# Nanobody variants against a DUF469 family protein

The target is a DUF469 family protein from Victivallales.

Target sequence: MKKRLRKKTHRGEYKELGFVLTATYEEKADMEALYAFVDQLTGKFDELGLDISGYFDFSDFDILVNTGSPNTDEAERRDQAIAFVKSLPGVTEVNASELVDAWHNDL

Starting nanobody, numbered sequentially and not by an antibody scheme: QVQLQESGGGLVQAGGSLRLSCTTSGFTSDNYIVSWFRQAPGEEREFVGAISVSRNITYYADSVKGRFTISRDNAKNTFYLQMNSLKTEDTAVYYCAAHDAGLPFRMEYYYWGQGTQVTVSS

Folding the sequences together gives this model.
């Protein structure tokens, strides 16, 4: 597979890791409160070099968290993300998957 | 200039499905959120759901949770609202809208489409 195609498809040296993160929290009062909560979460995740995709409801989220290119600290950043979400006011339940290939997985 | 155009509205029986489309243009950054709202006669405009332009993050109102799904086709600059298990109370004009998340979350800061009628008969 040529380098350009490996890069485009996230394979080989361009593989990325990720995990599924779910949480339940006290119901957000309105759209502004929900967006503020998401902005707080994404702001911290950006600090950790983590990208997210998935959905937020007013009382729970189910997201895929991408840790980026493989290196020595993906598990540490995963643990930091989990701890951060657990520390947020009103969060009642947090579950995370193992690290998997973010683009080529069955999750 | 940001522009949005809805399509796909119509008449459908309760329990049925319908997919709305919102074709967009003119986004000047990746900081926009595309939202679906609906308005029944004599009611205030109601949030249905939303999707981030730059991130695959979606949002849903409780009244449509599990029944409606928002997705996008980046190649076509098109956002979809898939509506399943439709109920007569889903009857409304559906609007797509866009908002730069760096601005206050108030209706006057949204760019609005013209709306498309969805009618759910019993």
């Amino acid at each position: 597979m040529k380098k350009r195609l490996r890069k485009k498809t996230h394979r080989g040296e361009y593989k990325e890791l990720g995990f599924v993160l779910t949480a339940t929290y006290e119901e957000k009062a309105d759209m502004e409160a929900l967006y503020a909560f998401v902005d707080q979460l994404t702001g911290k995740f950006d600090e950790l070099g983590l990208d997210i995709s998935g959905y937020f409801d007013f009382s729970d989220f189910d997201i895929l968290v991408n840790t980026g290119s493989p290196n020595t600290d993906e598990a540490e950043r995963r643990d930091q993300a989990i701890a951060f979400v657990k520390s947020l006011p009103g969060v009642t339940e947090v579950n995370a998957s193992e690290l998997v290939d973010a683009w080529h997985n069955d999750l | 200039q940001v522009q949005l155009q809805e399509s796909g509205g119509g008449l459908v029986q309760a329990g049925g499905s319908l997919r709305l489309s919102c074709t967009t243009s003119g986004f000047t950054s990746d900081n926009y959120i595309v939202s679906w709202f609906r308005q029944a006669p004599g009611e205030e405009r109601e949030f249905v759901g939303a999707i981030s332009v730059s991130r695959n993050i979606t949002y849903y109102a409780d009244s449509v949770k599990g029944r409606f799904t928002i997705s996008r086709d980046n190649a076509k600059n098109t956002f979809y609202l898939q509506m399943n298990s439709l109920k007569t109370e889903d009857t409304a004009v559906y609007y797509c809208a866009a908002h730069d998340a760096g601005l206050p979350f108030r209706m006057e800061y949204y760019y609005w489409g013209q709306g498309t009628q969805v009618t759910v008969s019993s």

All structures and outcomes here come from computation, and none reflects a measured affinity.

## Glutamate in place of Ile57

Binder Ile57, in CDR2, rests against target Ile52 and Phe56. With glutamate in its place, the predicted effect is negative, and the starting design remains the reference. The variant has no reliable bound pose, probably because a carboxylate is costly to bury among nonpolar side chains.

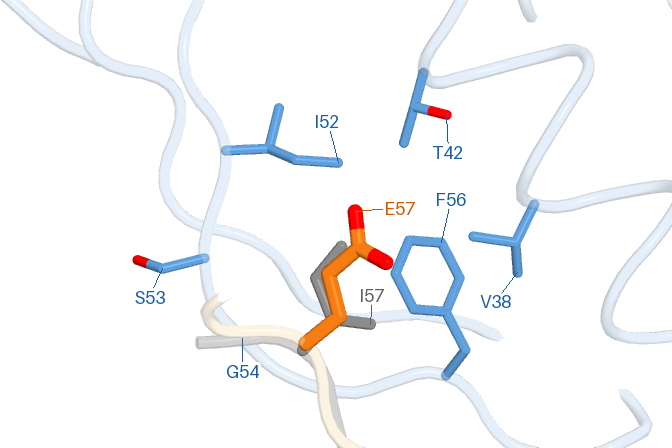
Glutamate (orange) in place of Ile57 (gray), with target residues including Ile52 and Phe56 in blue. Here and below, any dashes link polar atoms that lie close in one sampled model; the text goes by what most predictions agree on, which may be fewer bonds.

## Valine in place of Ile33, leucine in place of Thr58

In CDR1, Ile33 touches target Tyr35. In CDR2, Thr58 lies against target Tyr55, pairs its backbone with Gly54 and Phe56, and also hydrogen-bonds through its side chain to the Gly54 backbone. The calculation is essentially indifferent to these mutations, so the reference stands.

Val33 still reaches target Tyr35. Leu58 keeps the backbone pairing and Tyr55 contact but lacks the hydroxyl bond, while binder Arg55 loses touch with target Thr42. Small gains and losses may cancel.

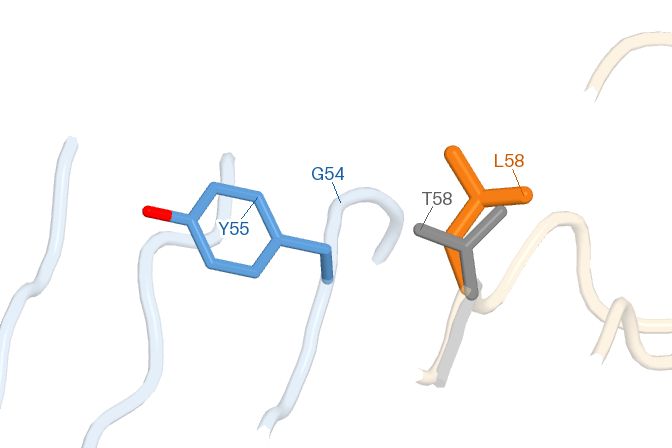
Leucine in place of Thr58, beside target Gly54 and Tyr55.

## Isoleucine in place of Thr58

This mutation removes the hydroxyl that bonds to target Gly54 and enlarges the side chain next to Tyr55. It is strongly favored by the calculation, and the variant becomes the reference.

Ile58 retains the backbone pairing and the contact with target Tyr55. Like threonine, and unlike leucine, isoleucine branches at the beta carbon, which suits an extended strand. That shape, with more nonpolar surface against the ring, plausibly outweighs the lost hydrogen bond.

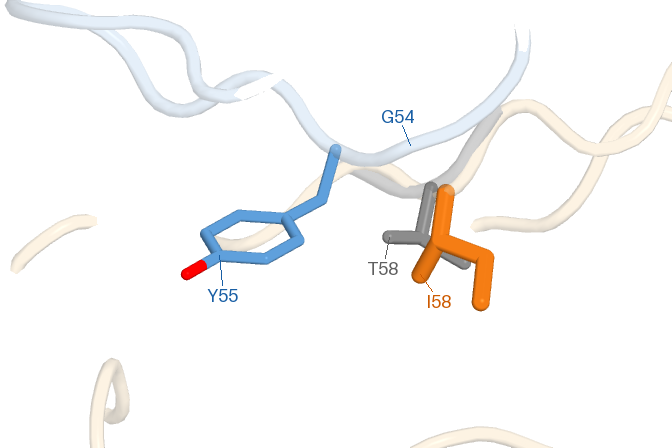
Isoleucine in place of Thr58, beside target Gly54 and Tyr55.

## Leucine in place of Arg55, proline in place of Ile57

Binder Arg55 touches target Thr42 and forms a salt bridge with Asp46, while binder Ile57 meets target Ile52 and Phe56. The pair of mutations is computed to be highly unfavorable and is dropped. No dependable pose emerges. Leucine cannot form the salt bridge, and proline may distort the paired CDR2 strand, so either could be responsible.

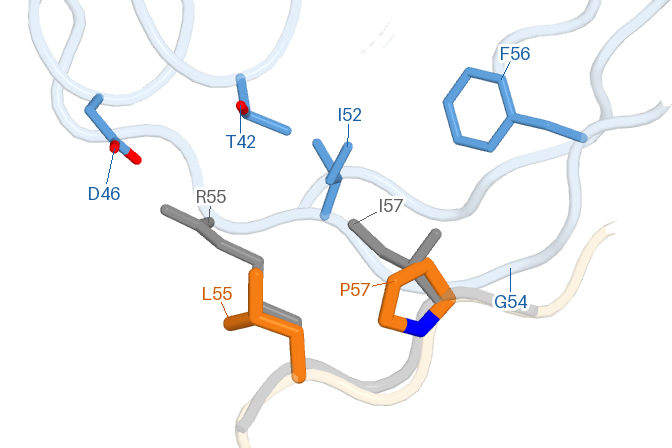
Leucine in place of Arg55 and proline in place of Ile57, overlaid on the reference pose near target Asp46, Ile52 and Phe56.

## Threonine in place of Ile33, aspartate in place of Tyr110

Binder Ile33 sits against target Tyr35, and Tyr110 in CDR3 only grazes target Met31 and Tyr35. The predicted effect is strongly negative, leaving the reference unchanged. The variant cannot be placed with confidence. Both mutations bring polar groups toward a largely nonpolar helix surface, where they may shed water without finding partners.

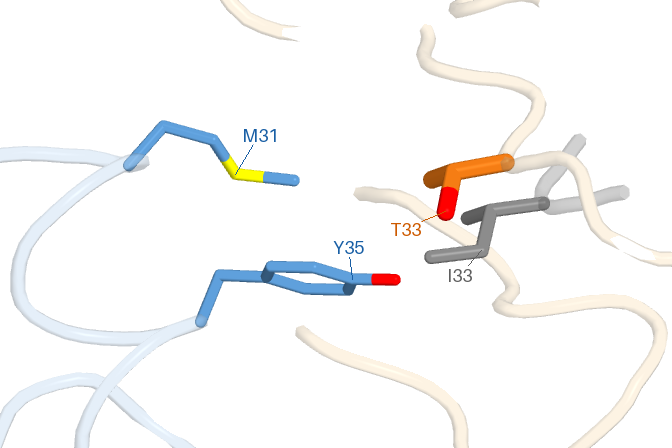
Threonine in place of Ile33, with target Met31 and Tyr35.

## Threonine in place of Asn56, phenylalanine in place of Ile57

Binder Asn56 contacts target Ser53 and shares a backbone hydrogen bond with Gly54. Its neighbor Ile57 lies against target Ile52 and Phe56. The calculation heavily disfavors this variant, which is set aside. Its binding geometry is uncertain. An aromatic ring may be too bulky at position 57, although the mutation at 56 could also contribute.

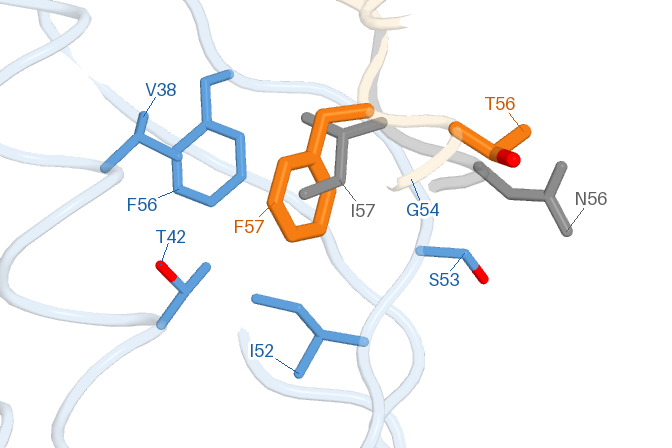
Threonine in place of Asn56 and phenylalanine in place of Ile57, near target Ile52, Ser53, Gly54 and Phe56.

## Valine in place of Ile33, lysine in place of Ser35

Both binder residues face target Tyr35, with Ile33 in contact and Ser35 just within reach. The mutations are computed to be very unfavorable, and neither is kept. No trustworthy pose is obtained. Since Val33 was tolerated alongside Leu58, suspicion falls on lysine, whose long, charged side chain may not fit the space of a serine.

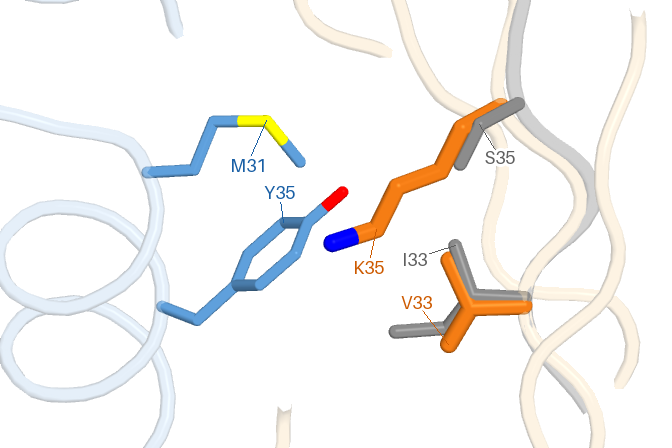
Valine in place of Ile33 and lysine in place of Ser35, superimposed on the reference pose by target Met31 and Tyr35.

## Leucine in place of Ile57, methionine in place of Phe105

In the reference, Ile57 contacts target Ile52 and Phe56, and Phe105 in CDR3 leans on target Glu32 and Tyr35. Here the predicted effect is negative, so the reference holds.

Both new side chains keep those partners, and Leu57 also reaches target Ser53, but binder Arg55 loses its contact with target Thr42. Leucine's different branching may shift CDR2, or flexible methionine may cover the helix less well than a ring.

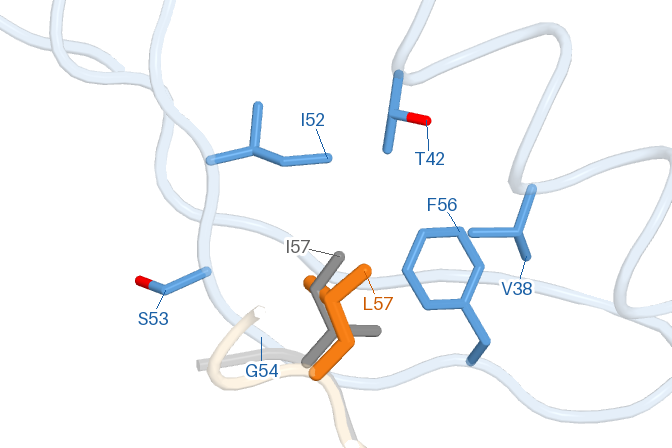
Leucine in place of Ile57, among target residues including Thr42, Ile52, Ser53 and Phe56.

## Valine in place of Ile33, threonine in place of Ile58

Binder Ile33 touches target Tyr35, and binder Ile58 covers target Tyr55 from the paired strand. This combination is strongly disfavored by the calculation and goes no further.

Val33 keeps its contact. Thr58 regains the side-chain bond to target Gly54 but no longer rests on Tyr55, which binder Lys65 now touches. Binder Asp62 also loses a hydrogen bond to the backbone of target Phe58. Given the earlier single mutation at 58, losing that isoleucine is the likelier cause.

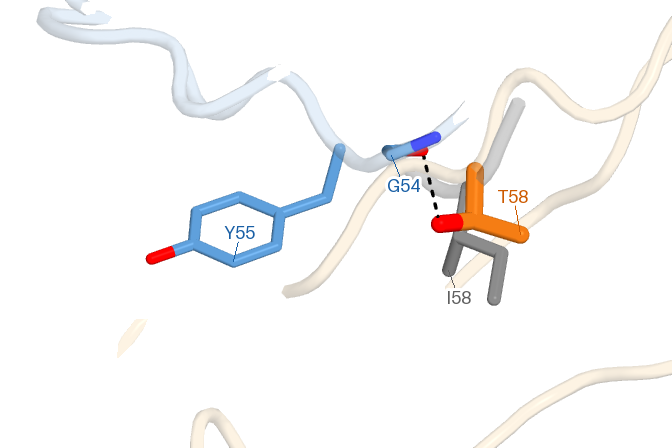
Threonine in place of Ile58, beside target Gly54 and Tyr55.

## Asparagine in place of Ser29, phenylalanine in place of Tyr110

Ser29 in CDR1 has no persistent target contact, and binder Tyr110 brushes target Met31 and Tyr35. The predicted effect is positive, and both mutations join Ile58 in the reference.

Asn29 likewise finds no steady partner. Phe110 settles against target Met31, and binder His99 gains contact with target Tyr35. Removing the hydroxyl may let CDR3 sit closer to the helix, though neither mutation is tested alone.

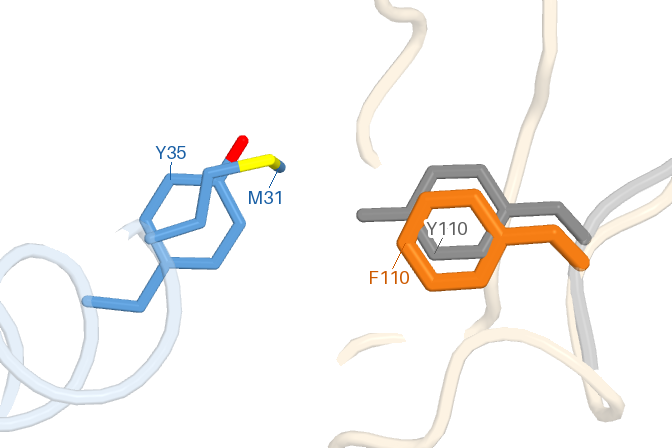
Phenylalanine in place of Tyr110, with target Met31 and Tyr35.

## Serine in place of Arg55, glutamate in place of Asn56

Binder Arg55 forms a salt bridge with target Asp46, while binder Asn56 touches target Ser53 and pairs with the Gly54 backbone. The variant is computed to be markedly unfavorable and is discarded.

Glu56 preserves the contacts of asparagine, but Ser55 makes no lasting contact. The lost salt bridge is a likely cause, perhaps compounded by adding negative charge near an acidic target surface.

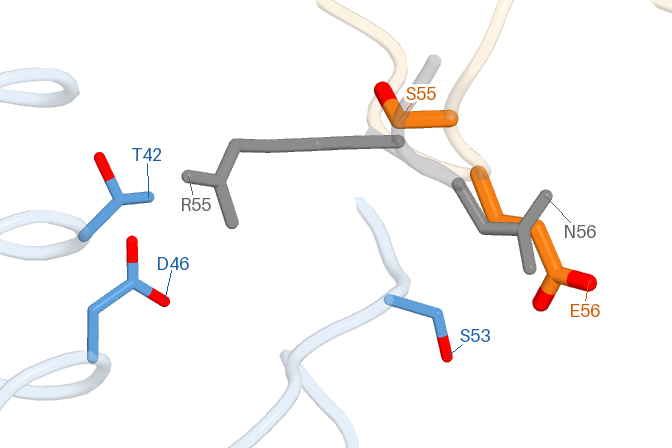
Serine in place of Arg55 and glutamate in place of Asn56, near target Thr42, Asp46 and Ser53.

## Tryptophan in place of Tyr59

Tyr59 in CDR2 spans the target's helix and strand, touching Leu34, Tyr35, Val38 and Phe56. Tryptophan has a large negative predicted effect, so tyrosine stays. The model finds no convincing pose, suggesting that the larger indole does not fit between these elements.

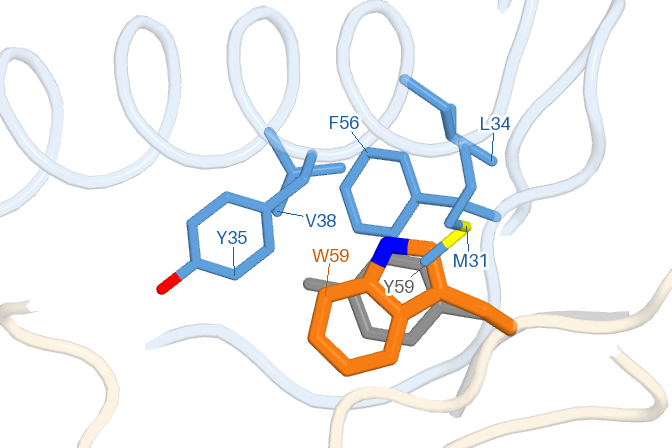
Tryptophan in place of Tyr59, with target Met31, Leu34, Tyr35, Val38 and Phe56.

## Histidine in place of Asn56, threonine in place of Ile58

Binder Asn56 and Ile58 both pair with the target strand, touching its Ser53 and Tyr55 respectively. The calculation strongly disfavors these mutations, and the reference is retained. The bound arrangement is unresolved. Thr58 again removes nonpolar surface and could explain the result, leaving the effect of histidine unknown.

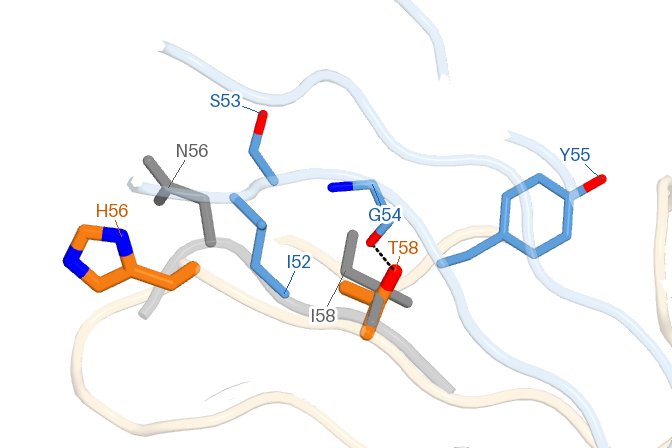
Histidine in place of Asn56 and threonine in place of Ile58, along target Ile52 through Tyr55.

## Threonine in place of Ile57

In the current reference, Ile57 nestles among target Val38, Ile52 and Phe56. Threonine is computed to be highly unfavorable and is not adopted. No reliable pose results. Because threonine keeps the beta branch, branching alone seems insufficient, and the site probably also needs isoleucine's size and nonpolar character.

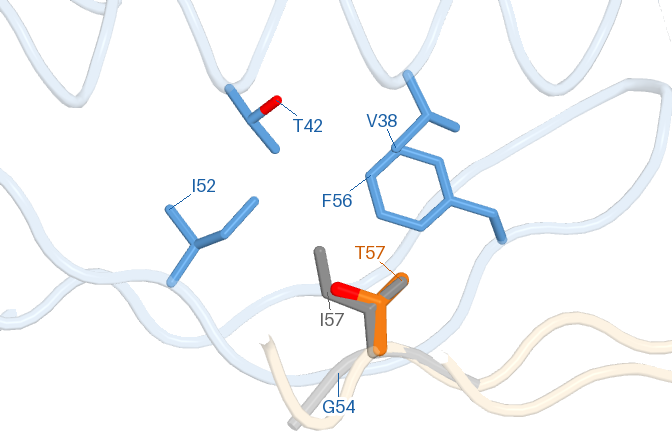
Threonine in place of Ile57, overlaid on the reference pose near target Val38, Ile52 and Phe56.

## Asparagine in place of Ile57

An amide replaces the hydrocarbon that touches target Val38, Ile52 and Phe56. The predicted effect is sharply negative, and the reference keeps isoleucine. This variant also lacks a well-defined pose. The nonpolar cluster presumably offers little to satisfy an amide's hydrogen bonds.

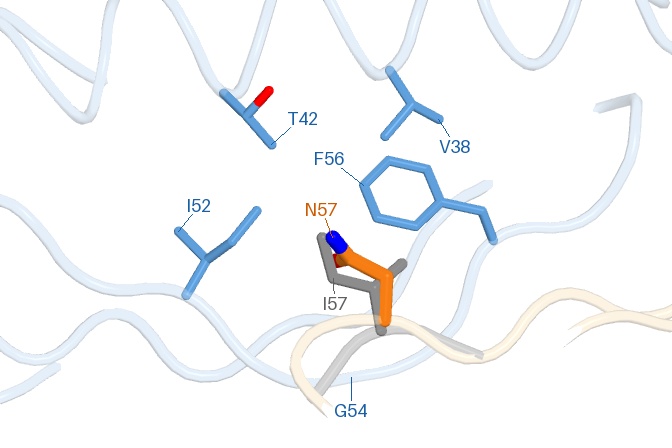
Asparagine in place of Ile57, superimposed on the reference pose near target Val38, Ile52 and Phe56.

## Proline in place of Phe105, leucine in place of Met107

In CDR3, Phe105 lies against target Met31, Glu32 and Tyr35, whereas binder Met107 has no consistent target partner. The calculation favors the pair, making this variant the reference.

Pro105 keeps the same partners, and Leu107 lightly touches target Met31. Proline may stiffen the loop in a suitable shape, but the contacts change too little to explain the gain or assign it to either mutation.

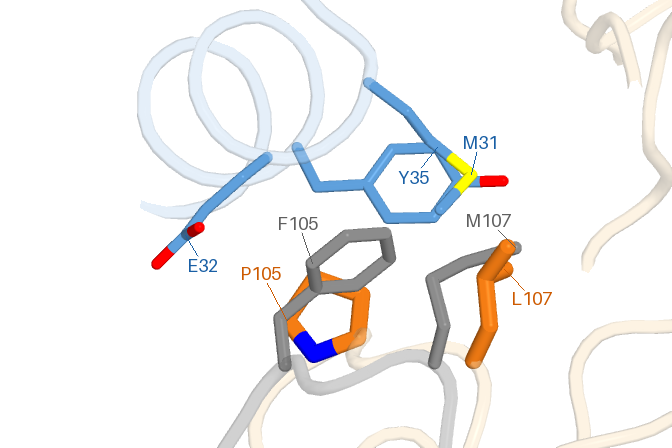
Proline in place of Phe105 and leucine in place of Met107, with target Met31, Glu32 and Tyr35.

## The final design and what the target prefers

This last reference is the best design overall, and the calculation strongly favors it over the start. It carries Asn29, Ile58, Pro105, Leu107 and Phe110, and its interface is predicted with confidence.

Final sequence: QVQLQESGGGLVQAGGSLRLSCTTSGFTNDNYIVSWFRQAPGEEREFVGAISVSRNIIYYADSVKGRFTISRDNAKNTFYLQMNSLKTEDTAVYYCAAHDAGLPPRLEYFYWGQGTQVTVSS

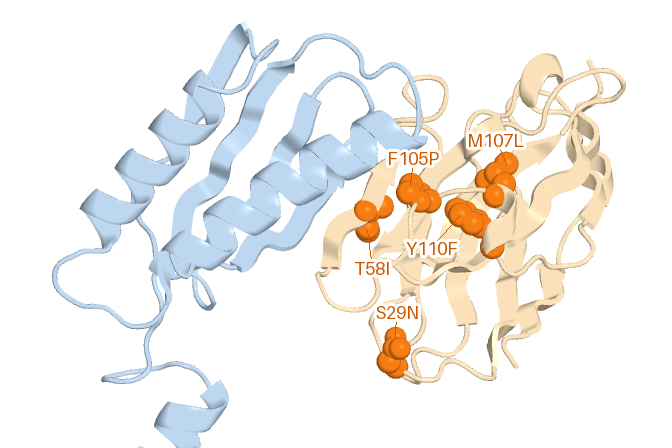
The final complex, with the target in pale blue, the binder in pale orange and side chains that differ from the start as orange spheres.

The predictions favor a binder strand whose backbone, at positions 56, 58 and 60, pairs with target Gly54 and Phe56. Along it, they prefer isoleucine at 57 against target Ile52 and Phe56, nonpolar, beta-branched isoleucine at 58 against target Tyr55, and tyrosine at 59 between helix and strand. Positive charges flank this core, with binder Arg55 meeting target Asp46 and binder Lys65 meeting target Asp57 and Asp60. Nearby, binder Asp62 hydrogen-bonds to target Phe58 and Ser59 despite acidic neighbors.

Around target Met31 and Tyr35, the predictions favor mostly nonpolar cover. Binder Ile33, His99, Pro105 and framework Phe37 and Phe47 supply it, while Phe110 and Leu107 each belong to a favored pair of mutations.

The calculation argues against polar or charged residues at 57, threonine at 58 and tryptophan at 59. On the less direct evidence of paired mutations, it also disfavors reshaping position 57 with leucine, phenylalanine or proline, removing Arg55, and placing charges at binder positions 35 or 110.